# A nanobody against a LuxR family protein

An arginine on a helix, able to offer both a positive charge and hydrogen bonds, marks this site on a LuxR family regulatory protein from Burkholderia oklahomensis. Leucines and a proline-rich loop lie nearby.

Target sequence: MQALSSAAAPEPAVTLSPRERQVLNRVVRGRTSARIAEWLHLSVETVETYRLRLMRKLGVGDITGLMRLASKEGMPDTGNG

Starting nanobody (VHH): QVQLQESGGGLVQPGGSLRLSCAASGLTIGLSLMSWYRQAPGKERELVATTTPGGTRTQYADSVKGRFTISRDNAKNTVSLQMNSLKPEDTAVYYCNLLDLLGDDDVHYWGQGTQVTVSS

All structures and effects here come from computation, and none from experiment. Numbering runs sequentially along each chain, not by an antibody scheme. Mutations are always in the nanobody, and each trial is compared with the best design so far, initially the starting one.

## Trial 1: G54S/Q59Y/L102F

In CDR2, Gly54 makes a backbone hydrogen bond with target Leu58, and Gln59 contacts target Pro12 and Ala13. Leu102 in CDR3 grazes target Arg21, Asn25 and Val28. What happens when all three grow?

Result: A large predicted loss, with no reliable pose. Crowding is possible, but no single mutation can be blamed.

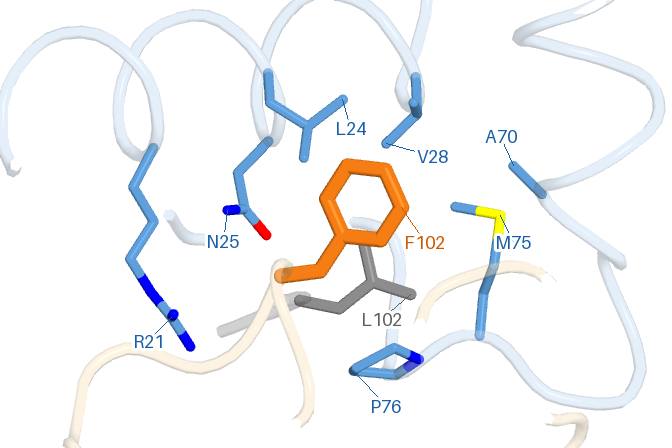
L102F overlaid on the earlier pose near target Arg21, Asn25 and Val28, with the old side chain gray, the new one orange and target residues blue. In every panel, a dashed line is a polar contact in that particular model; only those that persist from model to model count as bonds in the text.

## Trial 2: T28S/D106P

Thr28 in CDR1 brushes target Gly74, while Asp106 in CDR3 forms a salt bridge with target Arg21. What follows from removing a methyl group and a charge?

Result: The pair is predicted to strengthen binding and is kept. Ser28 rests against target Lys72, and Pro106 against Arg21. The salt bridge seems dispensable, though either mutation could explain the gain.

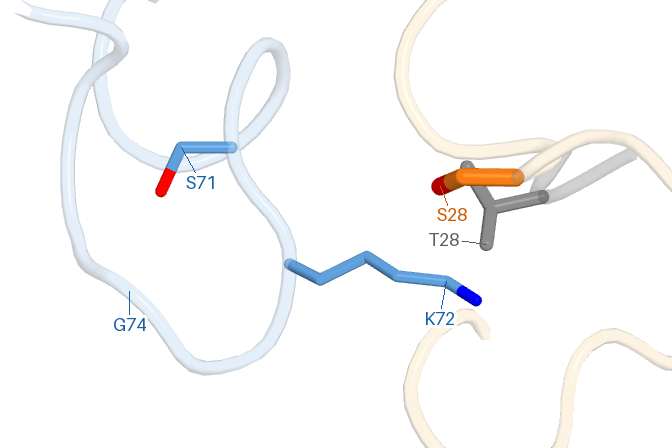
T28S beside target Ser71, Lys72 and Gly74.

## Trial 3: L101Y/L102T

In CDR3, Leu101 lies against target Leu16, and Leu102 against target Leu24 and Asn25. Both backbones hydrogen-bond to target Arg21. How do hydroxyl-bearing replacements fare?

Result: Predicted binding weakens greatly, and no dependable pose emerges. Polar groups may be costly among the target's leucines.

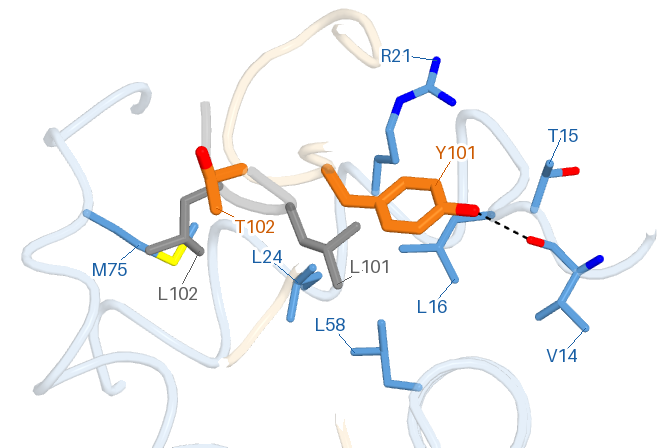
L101Y/L102T near target Leu16, Arg21, Leu24 and Leu58.

## Trial 4: T52N/D105S

Thr52 in CDR2 touches target Leu58 and hydrogen-bonds to its backbone. Asp105 in CDR3 only skims target Arg21. What do an amide and a small hydroxyl do here?

Result: The predicted effect is positive, and both mutations carry forward. Asn52 bonds to the backbone of target Lys57, while Ser105 remains marginal. Asparagine's reach may suit this loop, although the two effects cannot be separated.

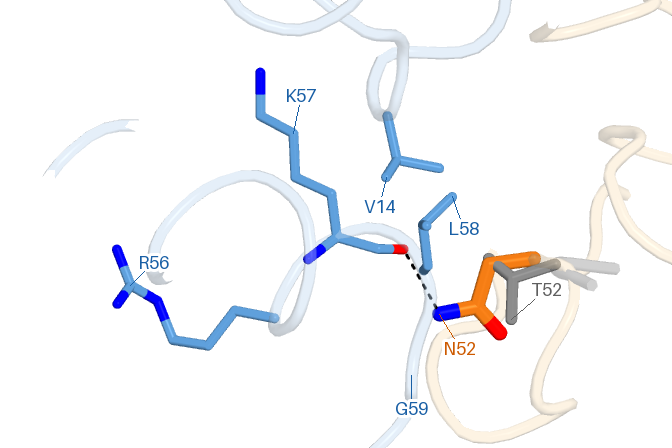
T52N beside target Lys57, Leu58 and Gly59.

## Trial 5: L33I/L101F

Leu33 in CDR1 covers target Pro12, Val14 and Thr15. Leu101 meets target Leu16 and bonds through its backbone to target Arg21. How does reshaping both nonpolar side chains affect binding?

Result: The predicted loss is large, and the pose is too uncertain to interpret. Keeping the hydrophobic character is apparently not enough in this setting.

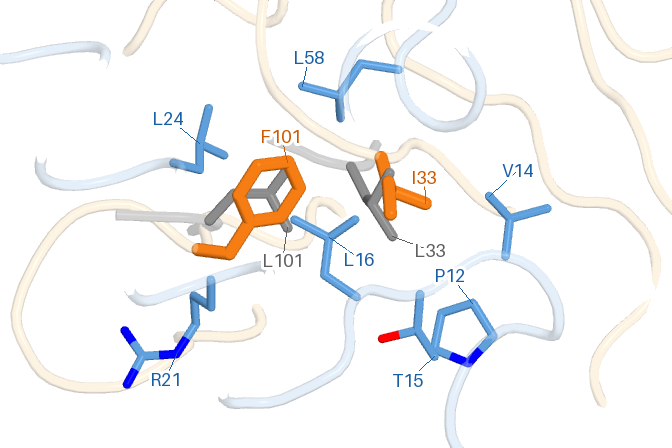
L33I/L101F near target Pro12, Val14, Thr15 and Leu16.

## Trial 6: P53W/L102H/D104Q

Pro53 in CDR2 sits against target Leu58. Leu102 touches target Leu24, Asn25 and Glu73, and Asp104 in CDR3 just reaches target Arg21. What do two aromatic rings and an amide bring?

Result: Binding is predicted to weaken sharply, with no credible pose. Tryptophan may be too bulky or histidine too polar, but the cause is unresolved.

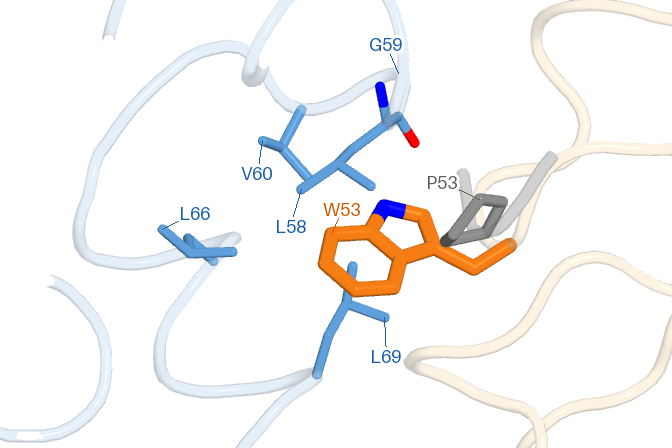
P53W overlaid on the earlier pose near target Leu58, Leu66 and Leu69.

## Trial 7: S28D/H108F

Ser28 touches target Lys72, and His108 in CDR3 hydrogen-bonds to target Glu11. What is the balance of adding a negative charge and making a ring nonpolar?

Result: The predicted effect is strongly negative, and the nanobody cannot be placed reliably. Phenylalanine cannot supply histidine's hydrogen bond, which may be part of the reason.

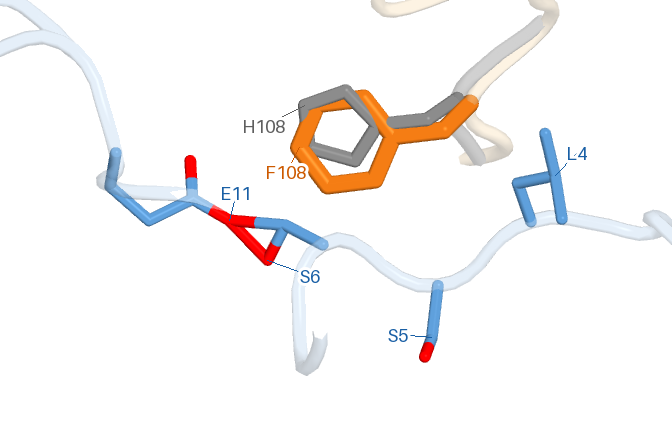
H108F overlaid on the earlier pose near target Leu4 and Glu11.

## Trial 8: L33I/D100N

Leu33 spans target Pro12, Val14 and Thr15. Asp100 in CDR3 bonds through its backbone to target Arg21 and lies near the like charge of target Glu73. Does neutralizing it matter, alongside isoleucine at 33?

Result: Predicted binding is essentially unchanged, and neither mutation is kept. Asn100 retains the backbone bond, and nanobody Asp104 gains a salt bridge with target Arg26. Ile33 touches only Thr15, however, so reduced packing may offset the improved charge pairing.

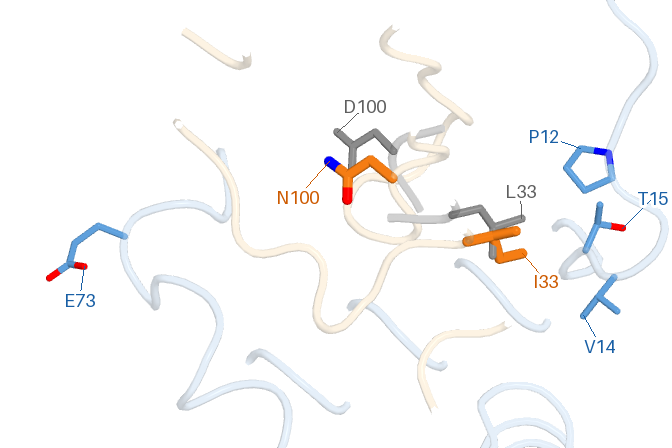
L33I/D100N near target Pro12, Val14, Thr15 and Glu73.

## Trial 9: L33I/L101F/P106N

Leu33 lies along target Pro12, Val14 and Thr15, Leu101 against target Leu16, and Pro106 against target Arg21. What happens when the mutations of trial 5 are joined by asparagine at 106?

Result: This design is predicted to bind more tightly, and all three mutations stay. Phe101 reaches target Thr15, Leu16 and Leu58, while Ile33 touches Pro12. Asn106 hydrogen-bonds to target Thr15, Arg21 and the Leu16 backbone.

Only P106N separates this trial from trial 5, so it makes the difference in this combination. Its hydrogen bonds, or release from proline's rigidity, may let CDR3 seat the aromatic ring.

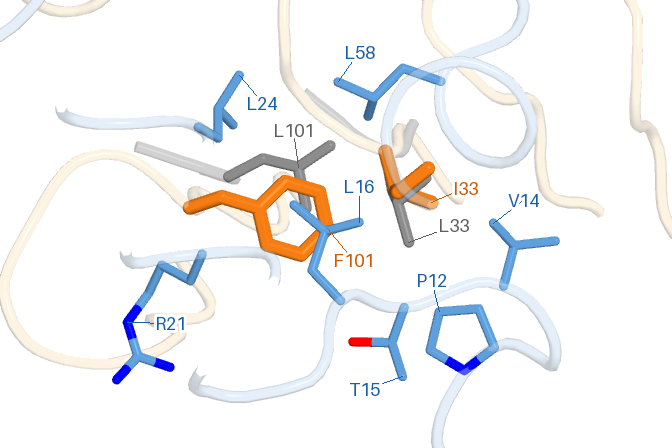
L33I/L101F near target Pro12, Thr15, Leu16 and Leu58.

## Trial 10: F101R

Phe101 contacts target Thr15, Leu16 and Leu58, and its backbone bonds to target Asn25. How does a long, charged side chain compare?

Result: This mutation alone brings a large predicted loss and leaves no trustworthy pose. Arginine probably puts a charge into a nonpolar patch, close to the target's own positive Arg21.

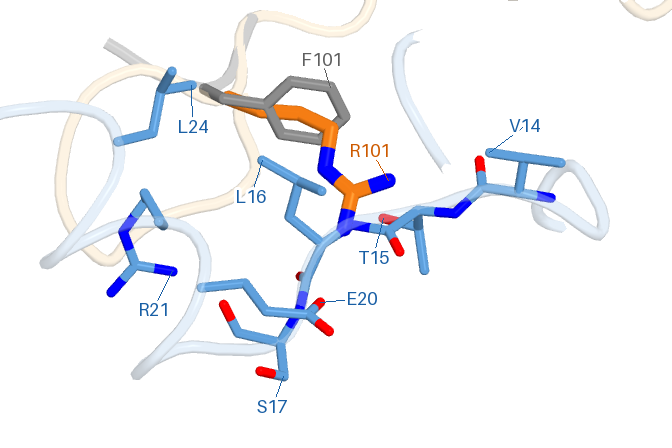
F101R overlaid on the earlier pose near target Leu16, Glu20, Arg21 and Leu24.

## Trial 11: G26Q/D104W

Gly26 in CDR1 has no consistent target contact, and the backbone of Asp104 bonds to target Arg21. What do larger residues do at these positions?

Result: The variant is predicted to bind far more weakly, and its placement is uncertain. Either mutation might distort its loop, but the contacts offer no clear explanation.

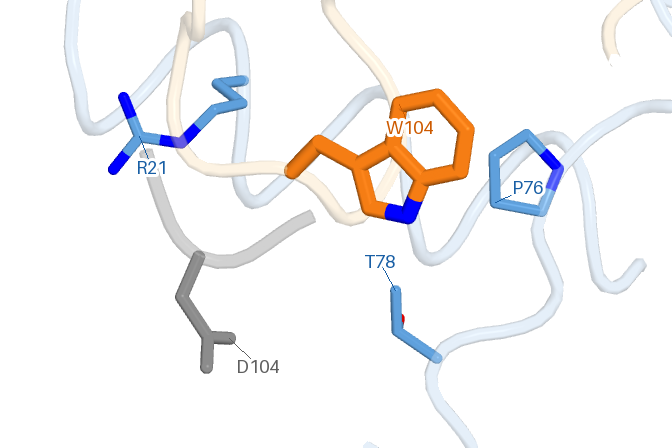
D104W overlaid on the earlier pose near target Arg21, Pro76 and Thr78.

## Trial 12: S105E

Ser105 makes only glancing contact with target Arg21. What does an opposite charge beside that arginine do?

Result: The predicted effect is about neutral, and serine stays. Glu105 hardly touches Arg21 either. The side chain is probably exposed to water, where a nearby charge adds little.

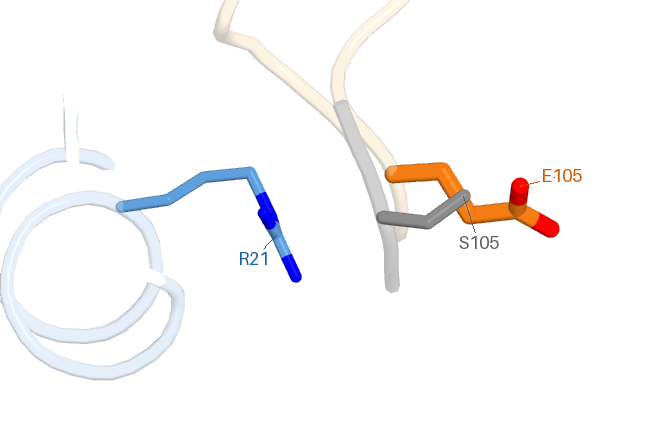
S105E beside target Arg21.

## Trial 13: G54L/L102R

Gly54 pairs with the backbone of target Leu58, and Leu102 nestles against target Leu24 and Met75. What follows from adding bulk at one and charge at the other?

Result: The pair is predicted to weaken binding greatly. Leu54 keeps the backbone bond and adds contacts with target Gly59, Val60 and Leu69, but Arg102 loses Leu24. Nanobody Asn52 also loses its packing on Leu58, and Phe101 its contact with target Thr15. The new contacts may come at the expense of the existing fit.

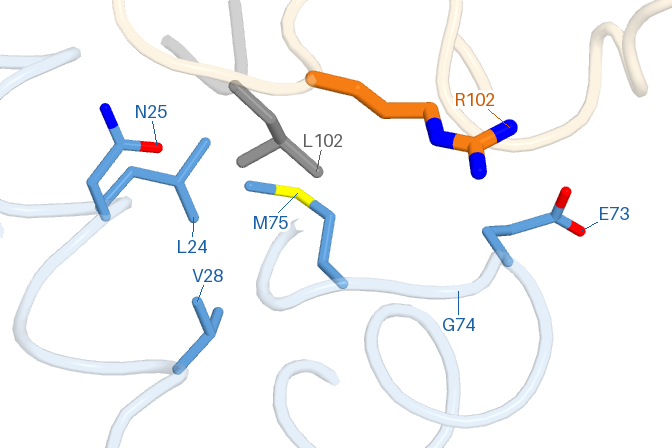
L102R near target Leu24, Glu73 and Met75.

## Trial 14: S28W/Y109N

Ser28 touches target Lys72, while Tyr109 in CDR3 rests on target Ala3. What happens when one position gains an aromatic ring and the other loses one?

Result: A large predicted loss follows, and the pose shifts. Trp28 contacts target Leu69, Ala70 and Glu73, while Asn109 finds no steady partner. Nanobody Leu31 loses Leu69 and Ala70, suggesting that tryptophan displaces it. Framework Tyr37 also loses its hydrogen bond to the backbone of target Pro10.

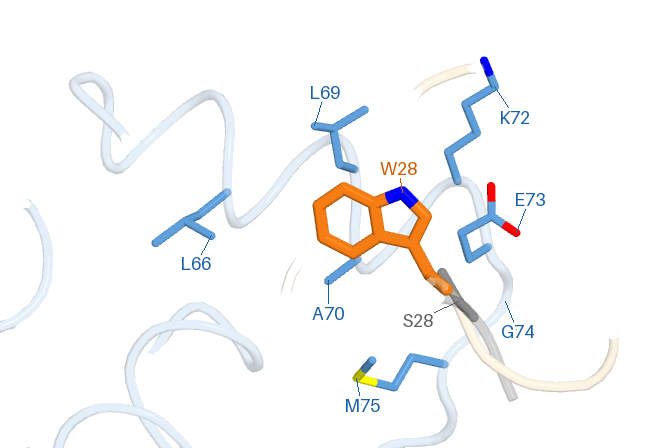
S28W near target Leu69, Ala70, Lys72 and Glu73.

## Trial 15: G54S/L102M

Gly54 bonds to the backbone of target Leu58, and Leu102 meets target Leu24 and Met75. How do two modest replacements fare?

Result: The predicted effect is strongly negative. Ser54 adds hydrogen bonds to the backbones of target Leu58 and Gly59, and Met102 keeps Leu24 and gains target Asn25 but loses Met75. As in trial 13, Asn52 and Phe101 lose packing, so a side chain at 54 may disturb the fit. Both trials also alter 102, leaving this uncertain.

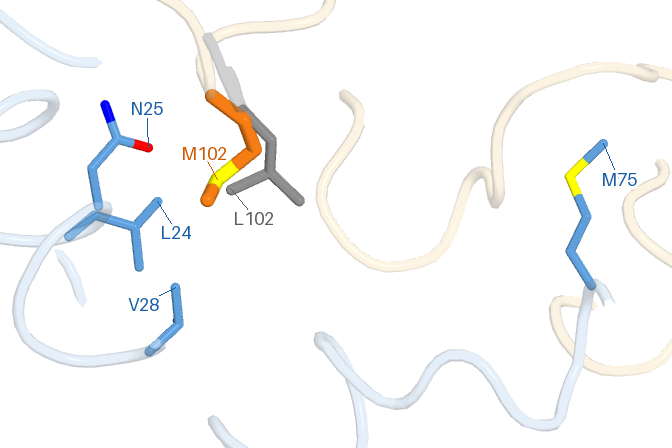
L102M near target Leu24, Asn25 and Met75.

## Trial 16: R57E/L102V

Arg57 in CDR2 leans on target Val14, and Leu102 on target Leu24 and Met75. What do a charge reversal and a shorter side chain do?

Result: The design is predicted to bind more weakly. Glu57 has no stable contact, and Val102 retains only Met75. Valine may be too short to reach Leu24, though the charge reversal could also contribute.

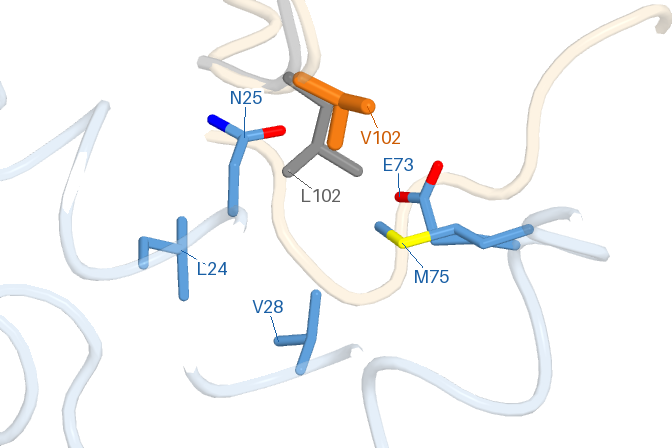
L102V near target Leu24 and Met75.

## Trial 17: L31I/F101I

Leu31 in CDR1 covers target Leu66, Leu69 and Ala70, while Phe101 covers target Thr15, Leu16 and Leu58. How does isoleucine serve at both?

Result: Predicted binding weakens greatly. Ile31 keeps only Leu66. Ile101 trades Thr15 for target Leu24 and loses the backbone bond to target Asn25, while nanobody Asn106 loses its bond to Leu16. These patches probably select for shape as well as hydrophobicity.

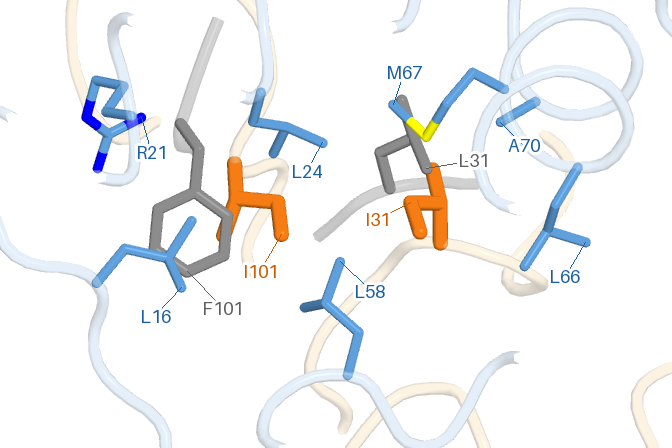
L31I/F101I near target Leu16, Leu24, Leu58, Leu66 and Ala70.

## Trial 18: R57P

Arg57 lies against target Val14. What happens when this flexible, charged residue becomes proline?

Result: A predicted gain, and the mutation is kept. Pro57 makes no lasting contact, and nanobody Ile33, Thr50 and Phe101 lose some packing, so the contacts do not explain the improvement. Proline may stiffen CDR2, or removing a positive charge near target Arg56 and Lys57 may help.

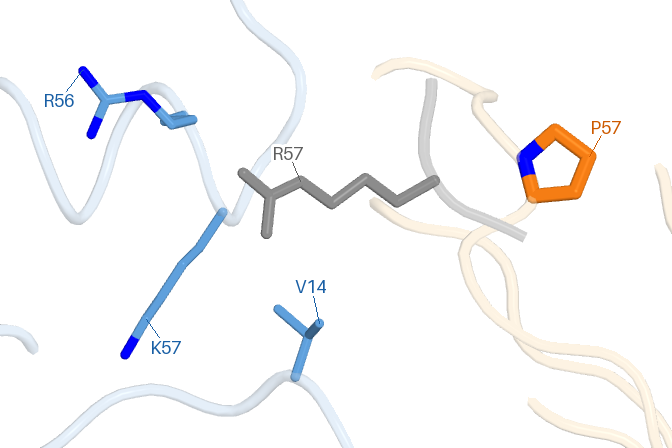
R57P near target Val14, Arg56 and Lys57.

## The final design

The best design overall comes from trial 18. It carries T28S/L33I/T52N/R57P/L101F/D105S/D106N relative to the start and is predicted to bind much more tightly, with a confidently modelled interface.

Final sequence: QVQLQESGGGLVQPGGSLRLSCAASGLSIGLSIMSWYRQAPGKERELVATTNPGGTPTQYADSVKGRFTISRDNAKNTVSLQMNSLKPEDTAVYYCNLLDFLGDSNVHYWGQGTQVTVSS

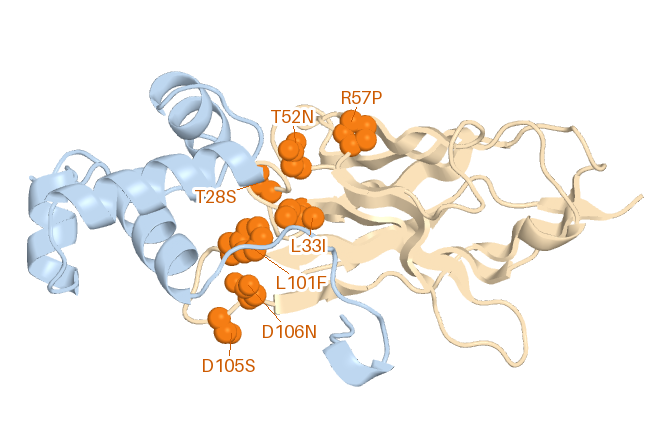
The whole final complex, with the target pale blue, the nanobody pale orange and side chains that differ from the start shown as orange spheres.

## What this target wants

The predictions favor a CDR3 that combines nonpolar packing with hydrogen bonds. Phe101 covers target Leu16 and Leu58, provided it is accompanied by asparagine rather than proline at 106. Leu102 fits target Leu24 and Met75. Target Arg21 is held by Asn106 and the backbones of Gly103 and Asp104, with no apparent need for an acid at 105 or 106.

In CDR2, the predictions favor Asn52, Pro53 and Gly54 against target Lys57 and Leu58, with proline at 57 and Gln59 bonding to the backbone of target Ala13. Leu31 supplies nonpolar contact with target Leu69 and Ala70. Along the target's N-terminal stretch, polar His108 pairs with Glu11, while the nanobody's aromatic Tyr37, Tyr109 and Trp110 provide packing.

The clearest thing to avoid is arginine at 101. Replacing Gly54 or Leu102, or placing tryptophan at 28, 53 or 104, also accompanies predicted losses, though always alongside other mutations. Added contacts are not enough here: the predictions favor side chains that preserve the fit of the surrounding loops.